The target is subunit IIB of a PTS sugar transporter from Erysipelotrichaceae: MKILLLCCFGVSVDVLKKRMLQQIEEEQLDYTISVSALSEASLTGKDADVILLTPQVRFNLSKIKSLFPEKEVSCIDAQDFKQGNGQAVIAFVKNYLGNKDKK

The starting binder is a nanobody: QVQLQESGGGLVQAGGSLRLSCAASERTSDFFMMGWFRQAPGREREFLAQISEFKGRTYYAESVKDRTTISRDNAKNTVYLEMNNLNADDTGIYFCAAIDGYTRGTAEKYDYWGQGTQVTVSS

A model of the two together, with the target as the first chain:
């Protein structure tokens, strides 16, 4: 299971990424995280199972969804990003995966 | 770009011990999972052991867990592998690997690989 974080230049995702990794280990989820610039999304998104945009690139959400119509493409909640709430972001991913057979 | 550098390989007598180390060339402490694999000529890479950064959790391949120890020194960005009671089947190239994530010994999930160090077990 690979999670791709899409961001723009000059935006650090290190705090959020580290807290997501800590939650992944705590729950022993078979997940990995990659980070990529939005400009590389057409290449890096091919190997991702879930694509999460940081709030700074929210306006690109429809474009990325068009590139990967069968993948989960979502924007990280602005408050969760600001607070580095890795637990909330991981809970979102788990909820998607738990529901994919119903959708 | 981060590179992994293995050391400690060489010739070991059967019944002896293997002590390998792996250091990150960029002095980053942020590899979340680090692991050891090995490969004999003509065979697929075999998982040996892994250790996490946050809790130091270890996971070992069943075939070697009774004689293998992985450990980690985050201050030195170094992971270690010790294996005892070596035999000829332990001959091969030993690889250090790393990933930002959690997995259970799946080589395809590991993103960063060292060049490998040869270990040869003689009788």
């Amino acid at each position: 299971m690979k999670i791709l974080l899409l961001c723009c230049f000059g935006v650090s995702v290190d705090v959020l990424k580290k807290r997501m990794l800590q939650q992944i280990e705590e729950e022993q989820l078979d997940y990995t995280i990659s980070v990529s610039a939005l400009s590389e999304a057409s290449l890096t998104g091919k190997d991702a199972d879930v694509i999460l945009l940081t709030p700074q690139v929210r306006f690109n959400l429809s474009k990325i969804k068009s590139l990967f119509p069968e993948k989960e493409v979502s924007c990280i909640d602005a408050q969760d990003f600001k607070q580095g709430n890795g637990q909330a972001v991981i809970a979102f991913v788990k909820n998607y995966l738990g529901n994919k057979d119903k959708k | 770009q981060v590179q992994l550098q293995e050391s400690g390989g060489g010739l070991v007598q059967a019944g002896g011990s293997l002590r390998l180390s792996c250091a990150a060339s960029e002095r980053t402490s942020d590899f979340f999972m680090m692991g050891w694999f090995r490969q004999a000529p003509g065979r697929e890479r075999e998982f040996l052991a892994q250790i996490s950064e946050f809790k130091g959790r270890t996971y070992y391949a069943e075939s070697v867990k009774d004689r293998t120890t992985i450990s980690r020194d985050n201050a030195k960005n170094t992971v270690y592998l010790e294996m005892n009671n070596l035999n000829a089947d332990d001959t091969g190239i030993y690889f250090c690997a790393a990933i930002d994530g959690y997995t259970r010994g799946t080589a395809e999930k590991y993103d960063y690989w060292g060049q490998g160090t040869q270990v040869t077990v003689s009788s």

The site combines a helical stretch of the target, from Lys17 to Glu26, with the following loop, Gln28 to Asp30, and the strand from Tyr31 to Ile33, with Lys2 nearby. The nanobody's CDR1 and CDR2 meet the helix, while CDR3 runs along the loop and strand. Numbering is sequential along each chain, not by an antibody scheme. Every structure and outcome here is computed, with no affinity measurement behind it.

Substitutions are always in the binder, and the residues they contact belong to the target. Each variant is compared with the baseline, the best design so far.

We begin with phenylalanine 32 to histidine, serine 52 to asparagine, phenylalanine 54 to isoleucine and isoleucine 99 to threonine. The first three original residues surround the target's Glu25, and Ile99 touches its Thr32. This variant scores far below the start. It has no reliable predicted placement, so the contacts cannot say why.

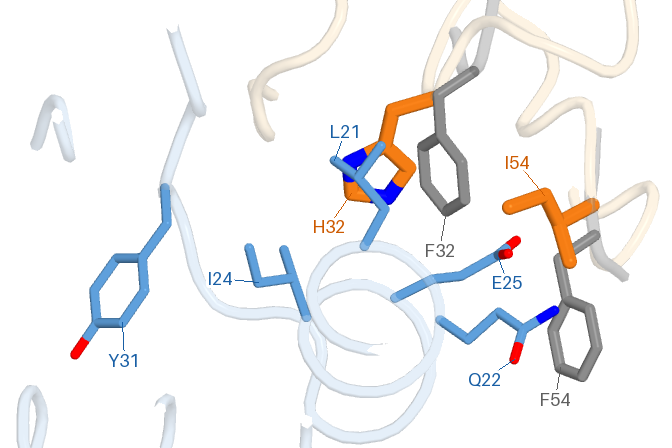
Phenylalanine 54 to isoleucine and phenylalanine 32 to histidine, laid onto the earlier pose near target Leu21 and Glu25, with old side chains gray, new ones orange and target residues blue. Only one of the repeated predictions is pictured each time, with dashes for its possible hydrogen bonds; the text follows the consensus of the predictions, so the two can differ.

Now take phenylalanine 32 to serine alone, replacing a ring that rests against Leu21 and Glu25. This is expected to enhance affinity greatly, and it becomes the baseline. Serine still touches Leu21, while the binder's Ser52 and Tyr102 settle against Glu25. The bulky ring probably kept its neighbors from closing in on the helix.

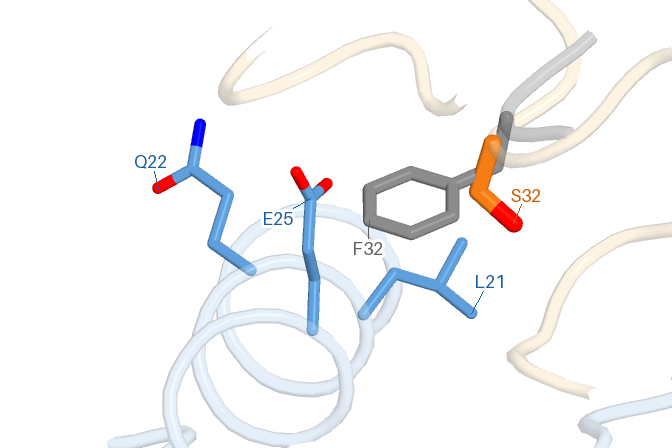
Phenylalanine 32 to serine, with target Leu21, Gln22 and Glu25.

Next come serine 52 to aspartate and phenylalanine 54 to arginine. Both originals hydrogen-bond to Glu25, the phenylalanine through its backbone, and its ring also lies against Gln22. The pair is computed to be strongly unfavorable. Arg54 forms a salt bridge with Glu25, but Asp52 makes no lasting contact and the binder's Lys55 lets go of Glu25. Placing one carboxylate beside another likely contributes.

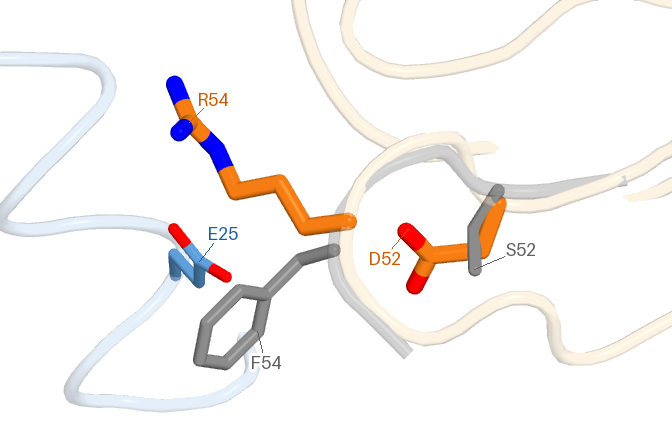
Phenylalanine 54 to arginine and serine 52 to aspartate near target Glu25, with the old binder laid onto the new pose.

In CDR3, we have aspartate 100 to glutamate and threonine 103 to serine. Asp100 forms a salt bridge with Lys17, touches Leu21 and pairs backbone to backbone with Ile33; Thr103 only grazes the target's Asp30. A large reduction in affinity is expected. Yet Glu100 keeps all three partners and Ser103 gains a hydrogen bond. Although the binder's Tyr102 leaves Glu25, the contacts hardly explain so large a drop.

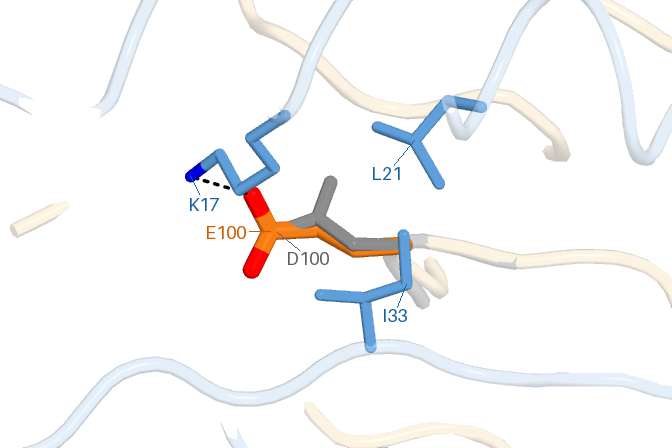
Aspartate 100 to glutamate, with target Lys17, Leu21 and Ile33.

Phenylalanine 54 to lysine with aspartate 100 to leucine alters both the ring at Gln22 and Glu25 and the partner of Lys17. The result scores far below the baseline, with no dependable pose. Leucine cannot form a salt bridge and lysine lacks a flat packing surface, so either could be responsible.

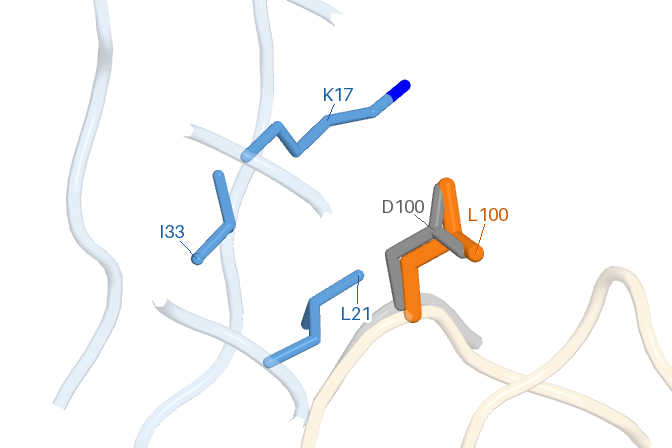
Aspartate 100 to leucine, with target Lys17, Leu21 and Ile33.

Consider aspartate 100 to serine, tyrosine 102 to phenylalanine, lysine 109 to arginine and aspartate 111 to leucine. Tyr102 lies against Glu25, Gln28 and Leu29 and hydrogen-bonds to Gln28; the other three form salt bridges with the target's Lys17, Asp30 and Lys2, respectively. The set is computed to be unfavorable. Backbone pairing with the strand survives, and Arg109 keeps its bridge. The other two bridges and the bond to Gln28 disappear, plausibly costing more than the binder's Asp30 recovers by reaching Lys17.

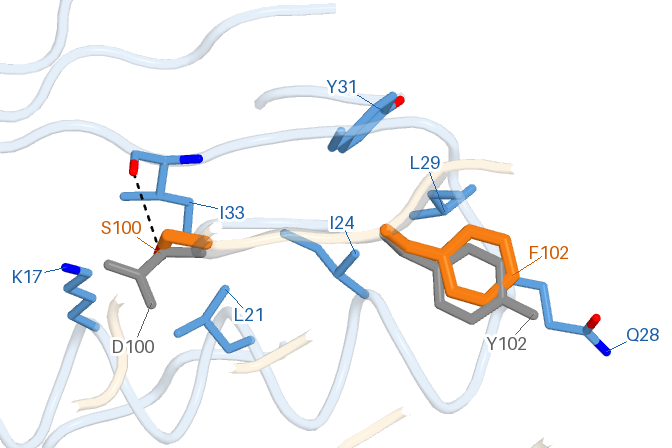
Tyrosine 102 to phenylalanine and aspartate 100 to serine, with target Lys17, Gln28, Leu29, Tyr31 and Ile33.

Another variant combines arginine 27 to threonine, serine 52 to leucine, phenylalanine 54 to tryptophan and aspartate 100 to lysine. Arg27 sits near the like-charged Lys17, which Asp100 pairs with, while Ser52 and Phe54 hold Glu25. Affinity is expected to fall sharply, and the placement is uncertain. Lys100 may repel Lys17, and the larger CDR2 side chains may crowd the helix.

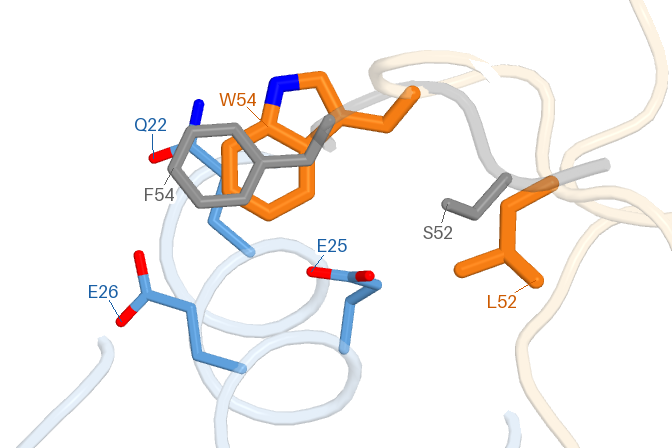
Phenylalanine 54 to tryptophan and serine 52 to leucine, with target Gln22, Glu25 and Glu26.

Glutamate 53 to lysine and threonine 106 to arginine change a residue that brushes Glu25 and one with no persistent contact. This pair scores above the baseline and replaces it. Arg106 takes over the salt bridge to the target's Asp30 from Lys109, and Lys53 remains marginal. The binder's Phe54 now reaches Lys18 and Leu21, and its Asp30 meets Leu21. Added positive charge probably suits this acidic patch, though the two substitutions cannot be separated.

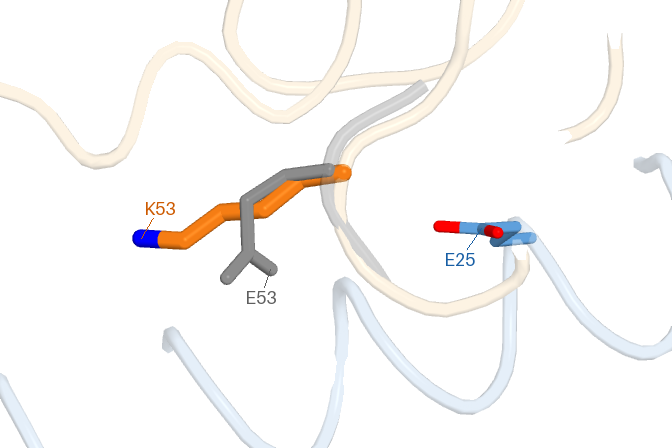
Glutamate 53 to lysine, with target Glu25.

From there we try serine 32 to threonine, arginine 104 to leucine, arginine 106 to aspartate and aspartate 111 to glycine. Ser32 touches Leu21, Arg106 bridges to the target's Asp30, and Arg104 and Asp111 skim Gln28 and Lys2. The combination is expected to reduce affinity. The new threonine keeps Leu21, but the other three lose contact. Reversing the charge at 106 is a likely cause, even though Lys109 resumes the bridge.

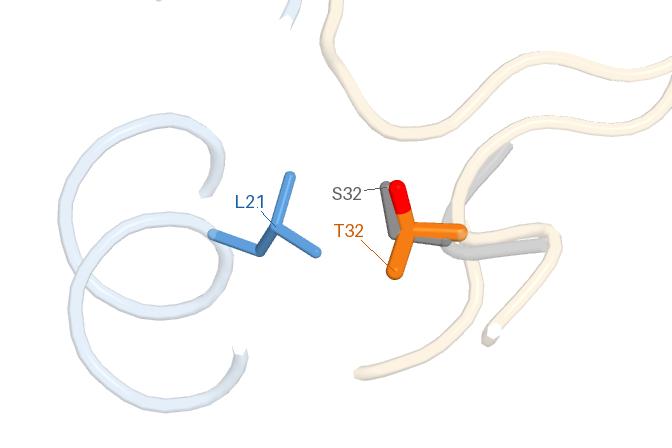
Serine 32 to threonine, with target Leu21.

Serine 52 to threonine comes with lysine 109 to proline. The serine hydrogen-bonds to Glu25, and the lysine now just brushes the target's Met1 and Asp30. Predicted affinity is essentially unchanged, so the baseline stays. Thr52 preserves the bond, Pro109 stays peripheral, and the binder's Arg57 gains a salt bridge with Glu26. A small hydroxyl side chain seems sufficient at 52.

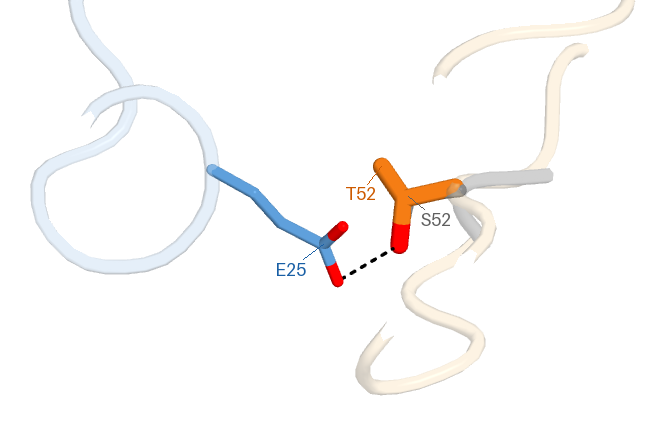
Serine 52 to threonine, with target Glu25.

What about phenylalanine 54 to isoleucine with lysine 109 to arginine? The ring spans Lys18, Leu21, Gln22 and Glu25, while the lysine is at the fringe. This variant scores below the baseline. Arg109 adds a salt bridge and hydrogen bonds, but Ile54 reaches only Gln22 and Glu25. Broad coverage of the helix appears to matter more than those extra polar contacts.

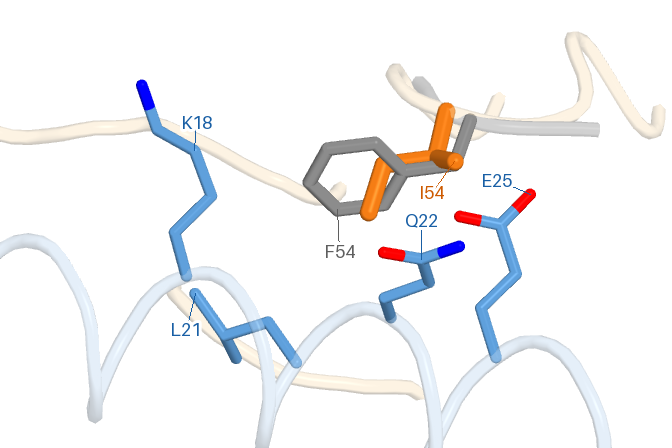
Phenylalanine 54 to isoleucine, with target Lys18, Leu21, Gln22 and Glu25.

We turn to lysine 53 to arginine and aspartate 100 to threonine, at residues that respectively graze Glu25 and engage Lys17, Leu21 and Ile33. They are computed to be highly unfavorable. Thr100 retains only the backbone bond to Ile33, and Arg53 approaches the like-charged Lys18. Both effects probably hurt, despite the binder's Asp30 picking up Lys17.

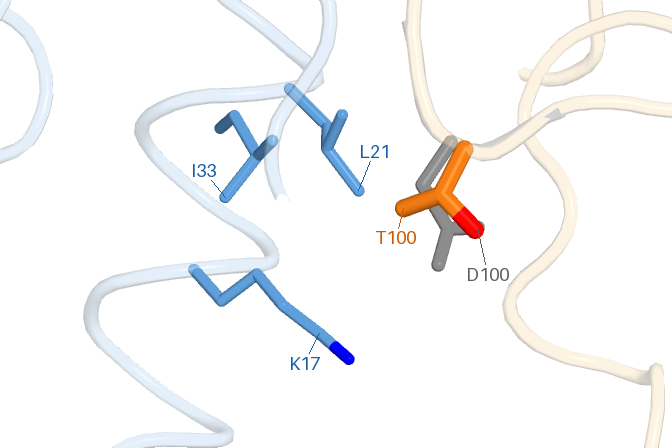
Aspartate 100 to threonine, with target Lys17, Leu21 and Ile33.

Then come aspartate 30 to glutamate, methionine 33 to leucine, lysine 109 to proline and aspartate 111 to alanine. The binder's Asp30 touches Leu21, and the others have little or no contact. Together they are expected to enhance affinity, and all four enter the baseline. Glu30 lies against both Lys18 and Leu21, the binder's Arg57 trades Gln28 for a bridge to Glu26, and its Thr103 hydrogen-bonds to the target's Asp30. Glutamate's extra reach may help, but no variant isolates it.

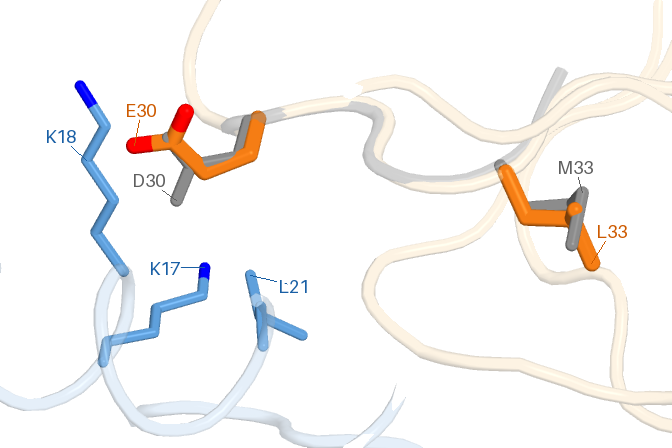
Aspartate 30 to glutamate and methionine 33 to leucine, with target Lys17, Lys18 and Leu21.

Serine 52 to isoleucine and glutamate 108 to leucine replace a hydrogen-bond partner of Glu25 and a faint contact with Lys2. The variant scores well below the baseline, a large drop. Ile52 touches Glu25 without bonding to it, Leu108 makes no stable contact, and Arg57 loses Glu26. Since threonine was tolerated at 52, the missing hydroxyl is the likelier culprit.

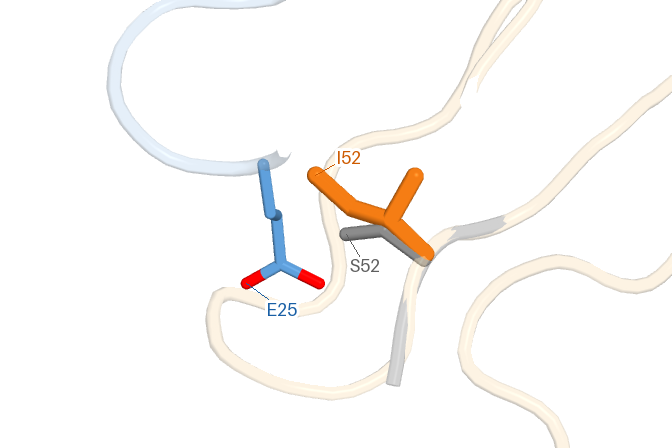
Serine 52 to isoleucine, with target Glu25.

Now we combine phenylalanine 54 to leucine, aspartate 100 to glutamate, tyrosine 102 to arginine and proline 109 to leucine. Phe54 covers the helix, Asp100 holds Lys17, Tyr102 rests on Gln28 and Leu29, and Pro109 is marginal. This is expected to reduce affinity greatly. The pose shifts: Arg102 bridges to the target's Glu25 and Asp30, Glu100 keeps its partners and Leu109 meets Lys2, but the binder's Leu54, Ser52 and Ser32 lose their hold on the helix. The new bridges apparently cannot replace that grip.

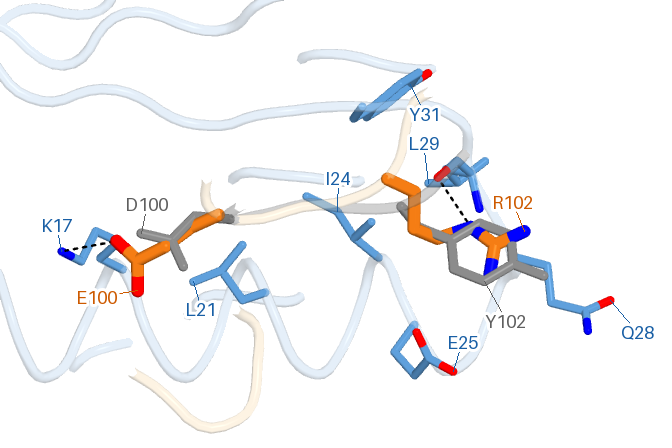
Tyrosine 102 to arginine and aspartate 100 to glutamate, with target Lys17, Leu21, Glu25, Gln28 and Leu29.

Phenylalanine 54 to leucine also appears with aspartate 100 to tyrosine, threonine 103 to serine and arginine 106 to serine. Besides the helix contacts of Phe54 and Asp100, this involves both partners of the target's Asp30. The computed effect is severely unfavorable, and no trustworthy pose emerges. Removing the ring and two salt-bridging residues at once probably leaves too little anchorage.

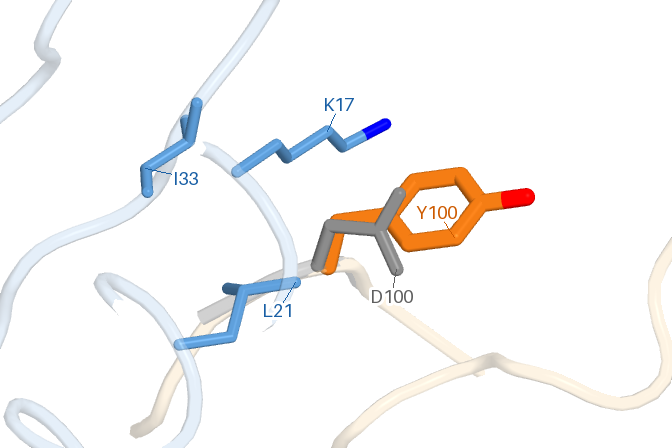
Aspartate 100 to tyrosine, with target Lys17, Leu21 and Ile33.

Lysine 55 to glutamate and arginine 57 to lysine change the two residues that form salt bridges with Glu26; Lys55 also holds Glu25. The pair scores far below the baseline and cannot be placed reliably. Repulsion between Glu55 and those two target glutamates is a reasonable guess.

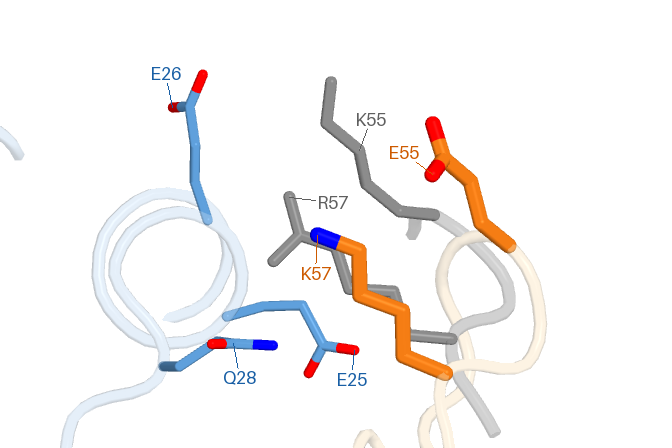
Lysine 55 to glutamate and arginine 57 to lysine, with target Glu25, Glu26 and Gln28.

Take arginine 57 to asparagine, isoleucine 99 to tyrosine, glycine 101 to glutamine and glutamate 108 to tyrosine. Arg57 bridges to Glu26, Ile99 and Glu108 skim the target's Thr32 and Lys2, and Gly101 sits near its Leu21, Ile24, Tyr31 and Thr32. A steep loss of affinity is expected, again without a credible pose. There may be no room for a side chain at 101, though any of the four could contribute.

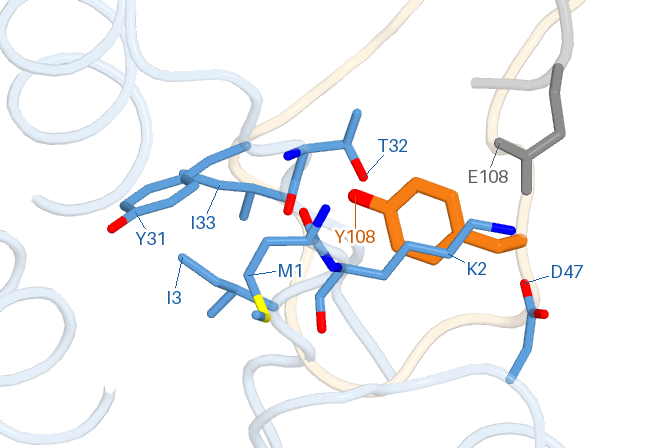
Glutamate 108 to tyrosine, laid onto the earlier pose near target Met1, Lys2, Tyr31 and Thr32.

The best design overall scores far above the start and has a confidently predicted interface. It carries Glu30, Ser32, Leu33, Lys53, Arg106, Pro109 and Ala111: QVQLQESGGGLVQAGGSLRLSCAASERTSEFSLMGWFRQAPGREREFLAQISKFKGRTYYAESVKDRTTISRDNAKNTVYLEMNNLNADDTGIYFCAAIDGYTRGRAEPYAYWGQGTQVTVSS

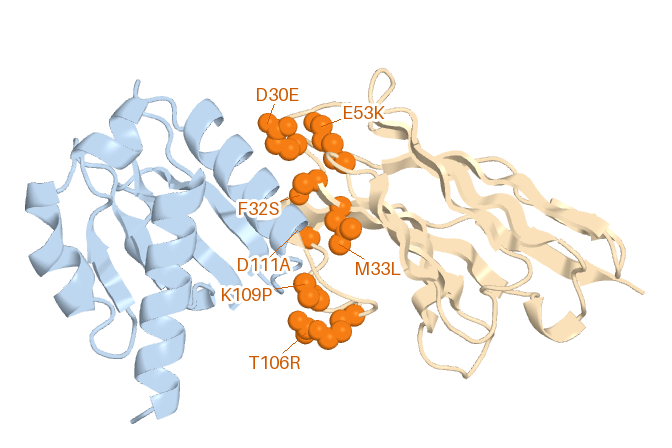
The final complex, with the target pale blue, the binder pale orange and side chains that differ from the start as orange spheres.

So what does this target want? Along its helix, the predictions favor a small residue at binder position 32, the only substitution tested alone. They favor serine or threonine at 52 to hydrogen-bond with Glu25, phenylalanine at 54 to cover Lys18 through Glu25, and positive residues at 55 and 57 facing Glu26. Glutamate at 30 suits the surface of Lys18 and Leu21.

In CDR3, they favor aspartate at 100, pairing with the target's Lys17 and Ile33, and tyrosine at 102, lying on Gln28 and Leu29 with its backbone bonded to Tyr31. Thr103 and Arg106 attend to the target's Asp30, while 109 and 111 can do without their charges.

The predictions argue against bulk at 32, losing the hydroxyl at 52, and acidic residues at 52, 55 or 106. Every variant replacing Phe54 or Asp100 scores lower, although always in company with other substitutions. And they do not favor adding a salt bridge at the expense of close packing on the helix.